Mutating a minibinder against a Mu-like prophage FluMu N-terminal domain-containing protein

The surface this binder covers is a loop bearing proline and leucine side chains, followed by a helix whose exposed face offers alanines, a valine and a glutamate. It belongs to the Mu-like prophage FluMu N-terminal domain-containing protein of Cohaesibacter, and the 85-residue minibinder meets it with helices 3 and 4. All structures and binding outcomes here are computed predictions, not laboratory measurements.

Target sequence: MPIKQISIVTSRTHWRAGMHFVQGKPKLLDLDKLSKEQINQLNDDQELLVKELDGVAELSNEPLARPESVAEVIAAIQVAALNMPSADFTKAGKPRVDELEKALGWKASSDEIEAALDQMTDEQKAQLAALIQG

Starting binder: SDEEEVKEKIKAFIEKVKEAKSIQETIELAEAIIAVLESPEHLIEMIKELRKLLKKTKDPKKKTLIAWLIAALRIQIIILRRRNN

Predicted structure:
Amino acid sequence: MPIKQISIVTSRTHWRAGMHFVQGKPKLLDLDKLSKEQINQLNDDQELLVKELDGVAELSNEPLARPESVAEVIAAIQVAALNMPSADFTKAGKPRVDELEKALGWKASSDEIEAALDQMTDEQKAQLAALIQG
Amino acid sequence: SDEEEVKEKIKAFIEKVKEAKSIQETIELAEAIIAVLESPEHLIEMIKELRKLLKKTKDPKKKTLIAWLIAALRIQIIILRRRNN
């Protein structure tokens, strides 16, 4: 299970739930380390702005964002193409740009797509041709 | 305890990645990783370690294999998040 964290900002320096909240200094807490009574006290305090941080949400975009590495960009396009259904390719055998963007989570340029397909090995190109035919 | 077990599995997989010599071996390794690391969070940690290895790797063929593995694990993260949505 992912560890849930909360961020607490106070409008006034004070103590609540056994903790000291300082104005201007957000406090990060692990939800699984708080008792139910502490959670209730924090949620009931109108001077605290409690914001749940989903550990999954905090990590969700970094590994799926466009990679900085050229090797990763090329590989991502090649792997995505090999995992796309035949319907998502053009007659010319190129992945449809909109479907590739869905598969990658970011938009690859025309030049990057061409480079990735060109850099496939002969074995990979044969594998792709077979997948395109269905 | 479970977190330490996952860290040990990631280390073992990294050693296997260093020995992989082909795309087919890399695909098989991706399948093994996916069977063992069942959460997006664990796959993200694996990707972080693979990126560290990628930065240290000078052989272009090996860089390609590592990058392919990362790409495969990214797809698995997408699949898992769709199941949980």
């Amino acid at each position: 299970m992912p560890i849930k964290q909360i961020s607490i900002v106070t409008s006034r320096t004070h103590w609540r739930a056994g903790m000291h909240f300082v104005q201007g200094k957000p406090k990060l807490l692990d939800l699984d380390k708080l008792s139910k009574e502490q959670i209730n006290q924090l949620n009931d305090d109108q001077e605290l702005l409690v914001k749940e941080l989903d550990g999954v949400a905090e990590l969700s975009n970094e590994p799926l964002a466009r990679p900085e590495s050229v090797a990763e960009v090329i590989a991502a396009i090649q792997v995505a193409a090999l995992n796309m259904p035949s319907a998502d390719f053009t007659k010319a055998g190129k992945p449809r740009v909109d479907e590739l963007e869905k598969a990658l989570g970011w938009k690859a340029s025309s030049d990057e797509i061409e480079a990735a397909l060109d850099q496939m090995t002969d074995e990979q190109k044969a594998q792709l041709a077979a997948l395109i035919q269905g | 305890s479970d977190e330490e077990e996952v860290k040990e599995k990631i280390k073992a997989f990294i050693e296997k990645v260093k020995e992989a010599k082909s795309i087919q071996e890399t695909i098989e390794l991706a399948e093994a990783i996916i069977a063992v690391l069942e959460s997006p969070e664990h796959l993200i940690e694996m990707i972080k370690e693979l990126r560290k290895l990628l930065k240290k790797t000078k052989d272009p063929k090996k860089k390609t294999l590592i990058a392919w593995l990362i790409a495969a694990l990214r797809i698995q993260i997408i699949i898992l998040r769709r199941r949980n949505n």

Each step mutates the incumbent, the best design so far, and is compared with it.

Step 1 makes I44A and A67L, and the design ranks far worse. Binder Ile44, on helix 3, had rested on target Leu59 and Pro63, and Ala67, on helix 4, on target Ala71 and Glu72. The variant has no reliable placement. Lost nonpolar contact at the loop or crowding at the helix could each be responsible.

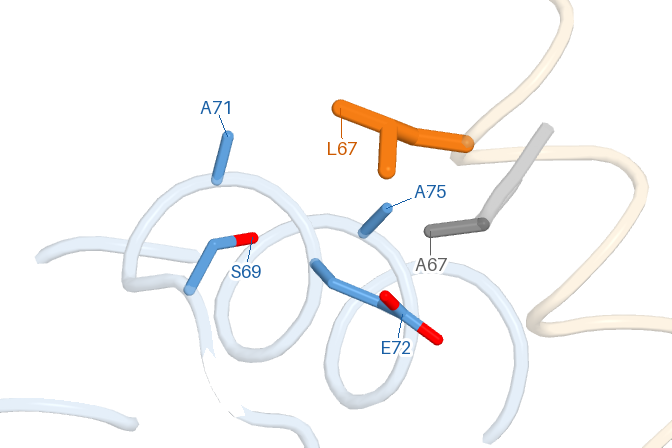
A67L near target Ala71 and Glu72, with the old side chain gray, the new one orange and target residues blue. The close-ups each come from a single predicted structure, whose polar contacts are dashed; a bond that most other predictions lack is treated as absent in the text.

Step 2, I70V with R81I, is predicted to be harmless, ranking about the same. The shorter Val70 only grazes target Glu72. The binder shifts, Ile81 settles against target Glu47, Leu48 and Leu49, and binder Arg74 loses its hydrogen bond to target Ala65. Gains and losses may cancel, and neither mutation is kept.

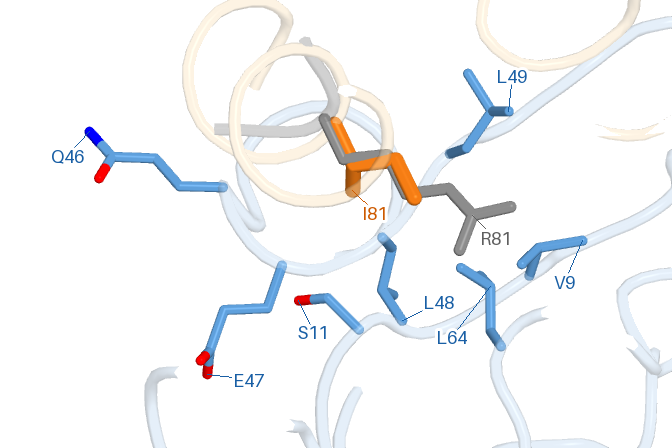
R81I beside target Glu47, Leu48 and Leu49, with the old binder superimposed on the new pose.

In step 3, A72S and R74Y decrease predicted affinity. Binder position 72 skims target Val79 either way. Arg74 had hydrogen-bonded to the backbone of target Pro63, Leu64 and Ala65, whereas tyrosine merely leans on Leu64 in a shifted pose. The likely cost is arginine's ability to donate several hydrogen bonds to a loop.

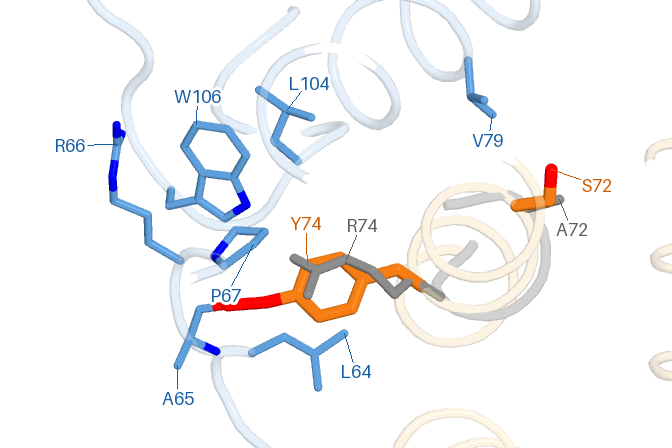
R74Y and A72S with target Leu64, Ala65 and Val79.

Step 4 brings W68Y and I77A, which rank better and give a new incumbent. Trp68 had spread over target Ala75, Gln78, Val79 and Leu82, while tyrosine keeps just Val79. Binder Ala77, Ile44 and Arg81 now close around target Leu64, and Ile75 reaches target Ala80, although Arg74 gives up its bonds to target Pro63 and Ala65. A smaller residue at 77 may make room for Leu64, but the mutations cannot be credited separately.

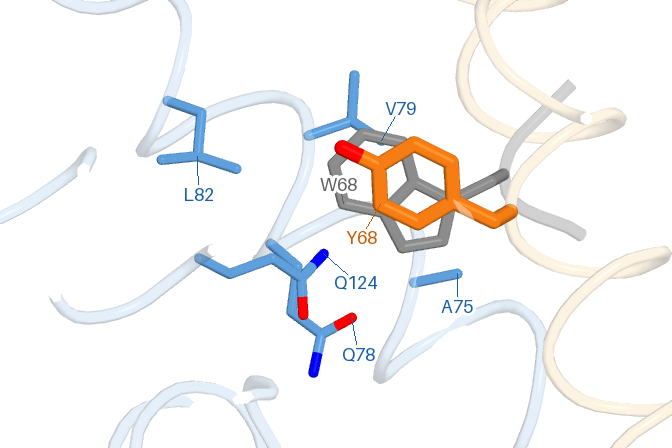
W68Y facing target Ala75, Gln78, Val79 and Leu82.

Step 5 pairs A72G with R74L and is predicted to be very harmful. Leucine touches target Pro63 but cannot replace arginine's hydrogen bonds to the backbone of target Leu64 and Leu104. The binder moves, and its Arg51 loses a bond to target Pro63. Gly72 remains marginal to target Val79 and may also loosen helix 4.

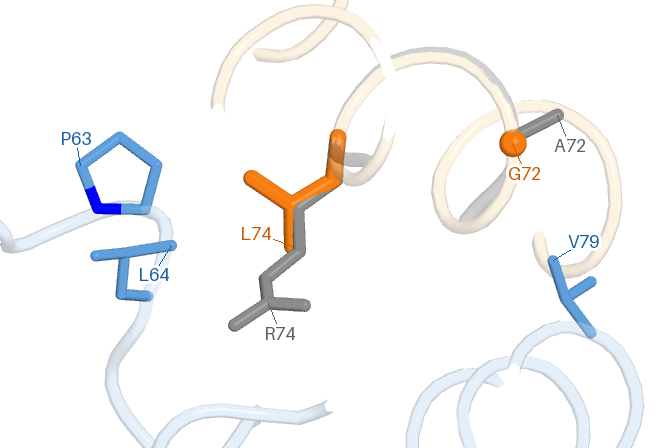
R74L and A72G with target Pro63, Leu64 and Val79, the old binder overlaid on the new pose.

With I44M and A77S in step 6, predicted affinity decreases sharply. Both original residues lay against target Leu64, with Ile44 also on target Pro63, and the model now finds no convincing complex. A flexible methionine and a polar serine may suit this nonpolar patch poorly.

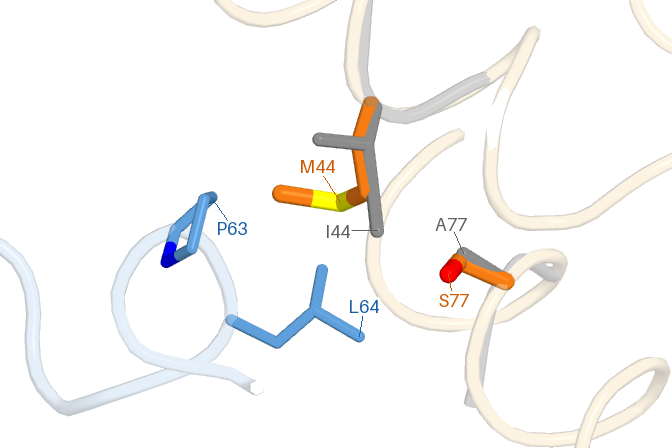
I44M and A77S, placed in the earlier pose, beside target Pro63 and Leu64.

Step 7 tries I47V and L54I, and ranks much worse. On helix 3, Ile47 had brushed target Leu64 and Leu54 had lain against target Glu72; neither replacement holds a lasting contact. Binder Arg51 also stops nestling against Glu72, and Arg74 trades its bond to target Leu104 for bonds to Pro63 and Ala65. Since both mutations remain hydrophobic, side-chain reach and branching seem to matter.

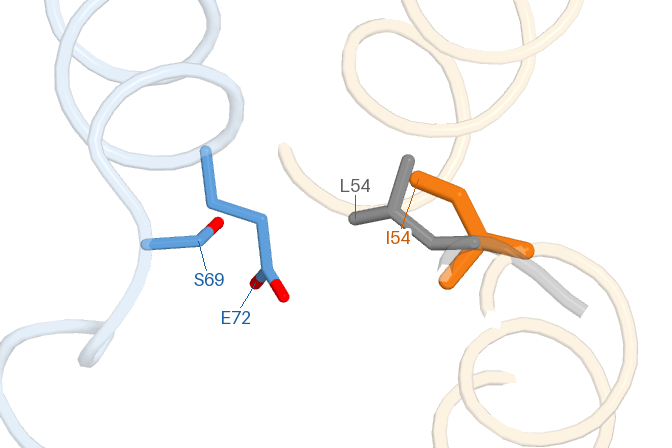
L54I near target Ser69 and Glu72.

R74K and R82L, in step 8, are predicted to be strongly harmful. Arg74 had bonded to the target backbone at Leu64 and Leu104, and Arg82 at Lys102. No dependable pose survives. Lysine keeps the charge but lacks arginine's broad hydrogen-bonding group, and leucine's side chain donates no hydrogen bond, so either could explain the loss.

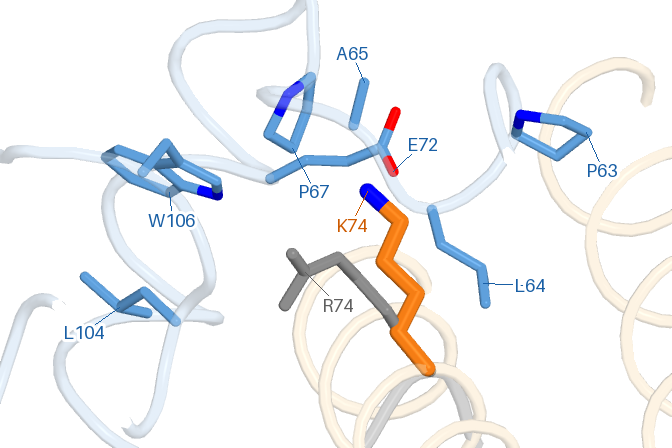
R74K, placed in the earlier pose, among target Pro63, Leu64 and Leu104.

Step 9 combines I44M and L54N, and predicted affinity falls steeply. The mutations alter helix 3's footholds on target Pro63 and Leu64 and on target Glu72, and the binder's position becomes uncertain. Asparagine may be too short and polar to replace Leu54. Methionine at 44 is again suspect, though not tested alone.

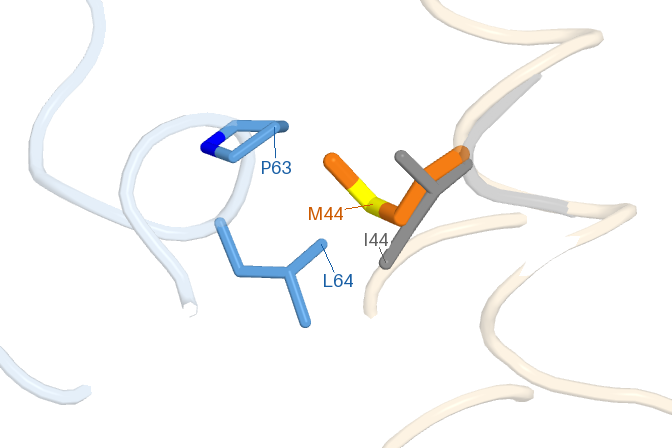
I44M, placed in the earlier pose, next to target Pro63 and Leu64.

Step 10 introduces Q24P and Y68T, and predicted affinity increases, so both are carried forward. Pro24, in helix 2, comes just within reach of target Glu123, where glutamine had no stable contact. Thr68 only brushes target Ala75 and Val79, less contact than tyrosine made with Val79. The contacts do not explain the gain, but an aromatic ring at 68 appears dispensable.

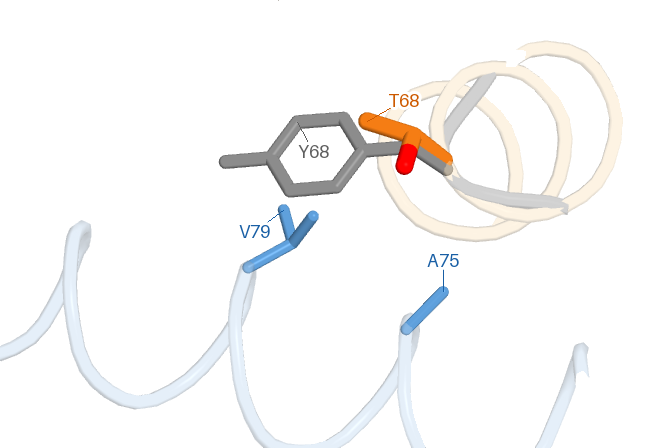
Y68T by target Ala75 and Val79, with the old binder superimposed on the new pose.

In step 11, I70L with A71E ranks far worse. Binder Ile70 had sat against target Glu72, and binder Ala71 against target Ala75, Ala76 and Val79. The variant cannot be placed with confidence. Glutamate plausibly forces bulk and charge into a tight nonpolar spot, though the reshaped residue 70 may contribute.

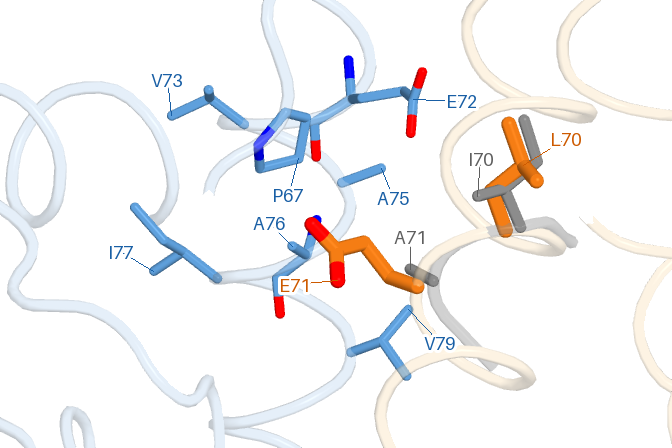
A71E and I70L, placed in the earlier pose, against target Glu72, Ala75, Ala76 and Val79.

Step 12, A32E plus I79R, is predicted to be helpful and becomes the incumbent. Position 32, on helix 2, has no consistent target contact before or after. Arg79 lightly touches target Asn83, where isoleucine had no steady partner. Polar residues may suit these sites better, but the contacts offer little explanation.

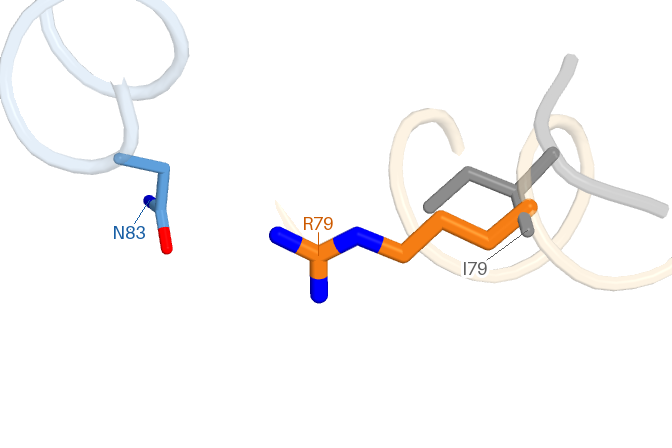
I79R near target Asn83.

Step 13 makes I44L and R82Q, and the design ranks worse. Leu44 keeps target Pro63 but lets go of Leu64, and Gln82 loses arginine's hydrogen bond to the backbone of target Lys102. Binder Ile78 gains contact with target Leu64 as Ala77 loses it, and Ile75 leaves target Ala80. Altered packing and the missing bond are both plausible causes.

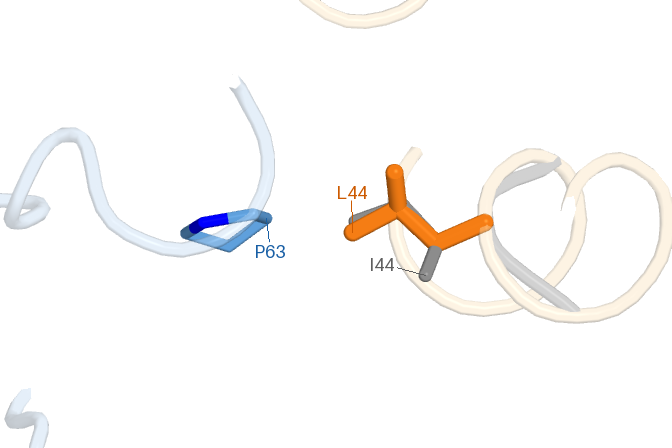
I44L beside target Pro63, with the old binder overlaid on the new pose.

For A71F and A72T in step 14, predicted affinity decreases greatly. Binder Ala71 had fitted closely against target Ala75, Ala76 and Val79, with Ala72 at the edge of Val79, and no trustworthy pose remains. A phenyl ring at 71 probably holds the helices apart, echoing step 11, although threonine is also a poorer helix former than alanine.

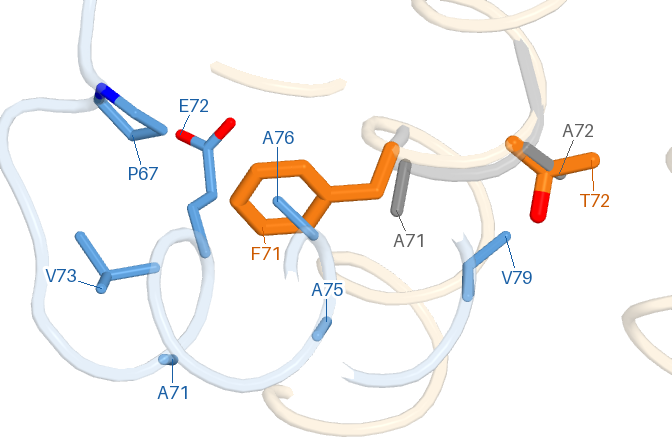
A71F and A72T, placed in the earlier pose, with target Ala75, Ala76 and Val79.

Step 15 tries A72H and I75L, which rank better and pass into the incumbent. His72 lies against target Val79, which alanine had scarcely reached. Leu75 meets target Asn83 in place of Val79 and Ala80, while binder Ala71 loses contact with target Ala76. Together the new side chains may cover this end of the target helix more effectively.

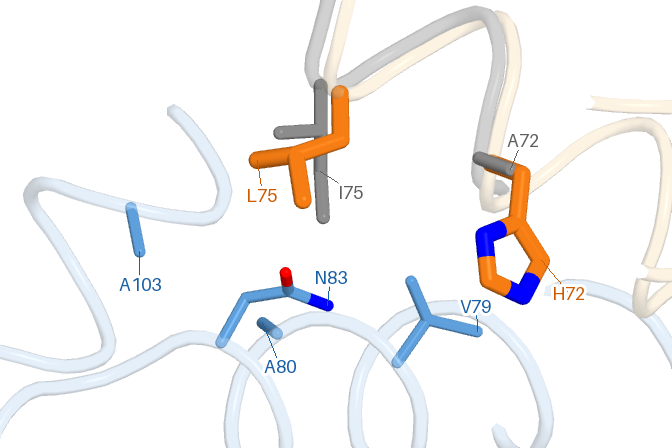
I75L and A72H with target Val79, Ala80 and Asn83.

T68K and R74L, in step 16, are predicted to be very harmful. Lys68 gains a hydrogen bond to target Gln78, and binder Lys63 is no longer near the like charge of target Lys33. However, Leu74 retains only nonpolar contact with target Leu64, and binder Ala77 slips off that residue. Losing arginine's backbone bonds to target Leu64 and Leu104 probably outweighs the gains.

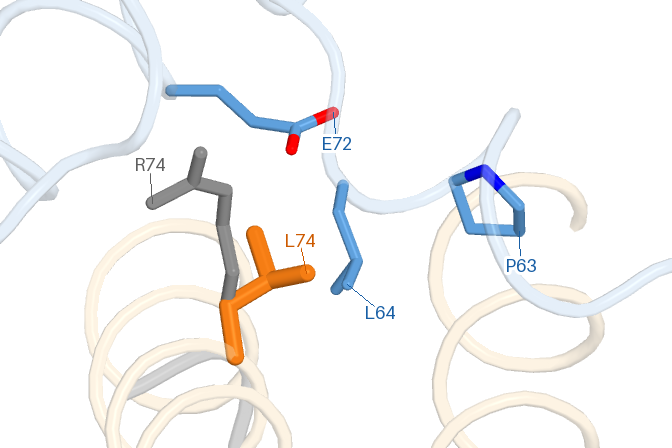
R74L near target Pro63, Leu64 and Glu72, with the old binder superimposed on the new pose.

Step 17 pairs I44K with I78L and ranks much worse. Leu78 sits more firmly on target Leu64, but Lys44 abandons isoleucine's contacts with target Pro63 and Leu64. In the shifted pose, binder Arg51 and Arg74 lose their backbone bonds to those same residues, though Arg74 gains one to target Ala65. A charge at 44 may unsettle the hold on the loop.

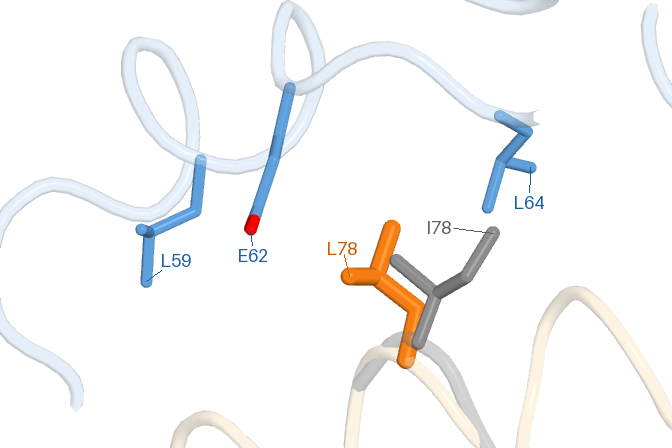
I78L with target Leu59, Glu62 and Leu64, the old binder overlaid on the new pose.

In step 18, I44K and K48M decrease predicted affinity. The binder repositions so that Lys44 lies along target Pro63 and Leu64 and hydrogen-bonds to target Asn61 and the backbone of Leu59 and Ser60. Met48 presses on Pro63, which lysine had only grazed, while binder Arg81 leaves Leu64. The contacts do not readily explain the decline; the new bonds may not repay the cost of stripping water from lysine.

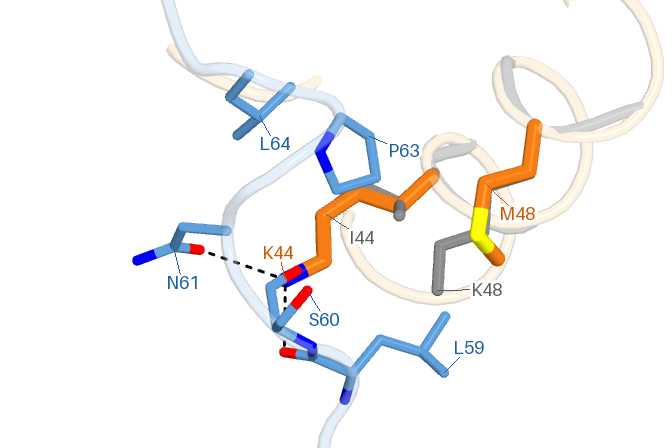
I44K and K48M along target Leu59, Ser60, Asn61, Pro63 and Leu64, the old binder overlaid on the new pose.

Step 19 combines V17A and I44K, with a large decrease in predicted affinity. Position 17, in helix 1, has no lasting target contact either way, so any effect there is probably on the binder's fold. Lys44 leaves the target loop and the pose changes. Despite some new contacts, including binder Ala35 on target Pro26, Arg51 loses its bond to target Pro63 and Arg74 its bond to target Leu104.

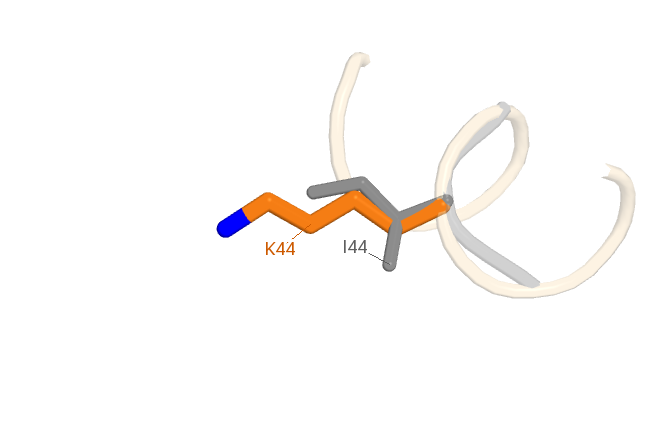
I44K, with the old binder superimposed on the new pose and no target residue close enough to draw.

The best design is the incumbent from step 15, which ranks far better than the start and has a confidently predicted interface. It carries Q24P, A32E, W68T, A72H, I75L, I77A and I79R.

Final binder: SDEEEVKEKIKAFIEKVKEAKSIPETIELAEEIIAVLESPEHLIEMIKELRKLLKKTKDPKKKTLIATLIAHLRLQAIRLRRRNN

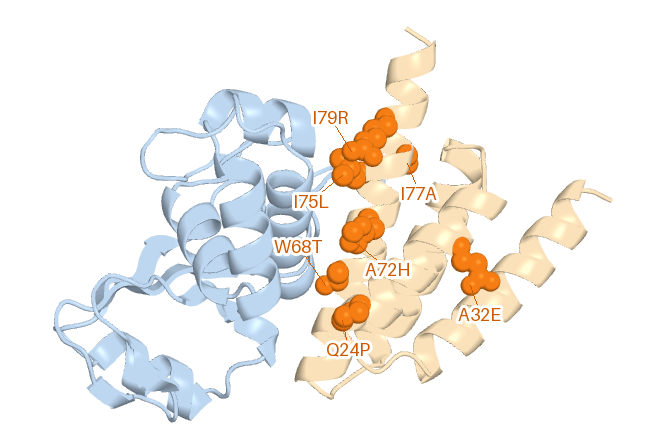
The final complex, with the target pale blue, the binder pale orange and side chains that differ from the start as orange spheres.

The predictions favor a binder that holds the target's loop and helix together, although paired mutations make each positional preference an inference. At the loop, they favor Ile44 against target Pro63 and Leu64, a small Ala77 beside Leu64, and Arg74 bonding to the backbone of target Leu64 and Leu104. Binder Arg82 adds a backbone bond to target Lys102. Arg81 forms a salt bridge with target Glu62, though an early variant tolerated its loss.

At the helix, they favor surrounding target Glu72 with a salt bridge from binder Arg51 and the nonpolar Leu54, Ala67 and Ile70. Binder position 71 is best kept small against target Ala75 and Val79, while His72 and Leu75 cover target Val79 and Asn83, and threonine suffices at 68. The changes to avoid are replacing Ile44 or Arg74, even with similar residues, reshaping Leu54, and adding bulk at binder position 67 or bulk or charge at 71.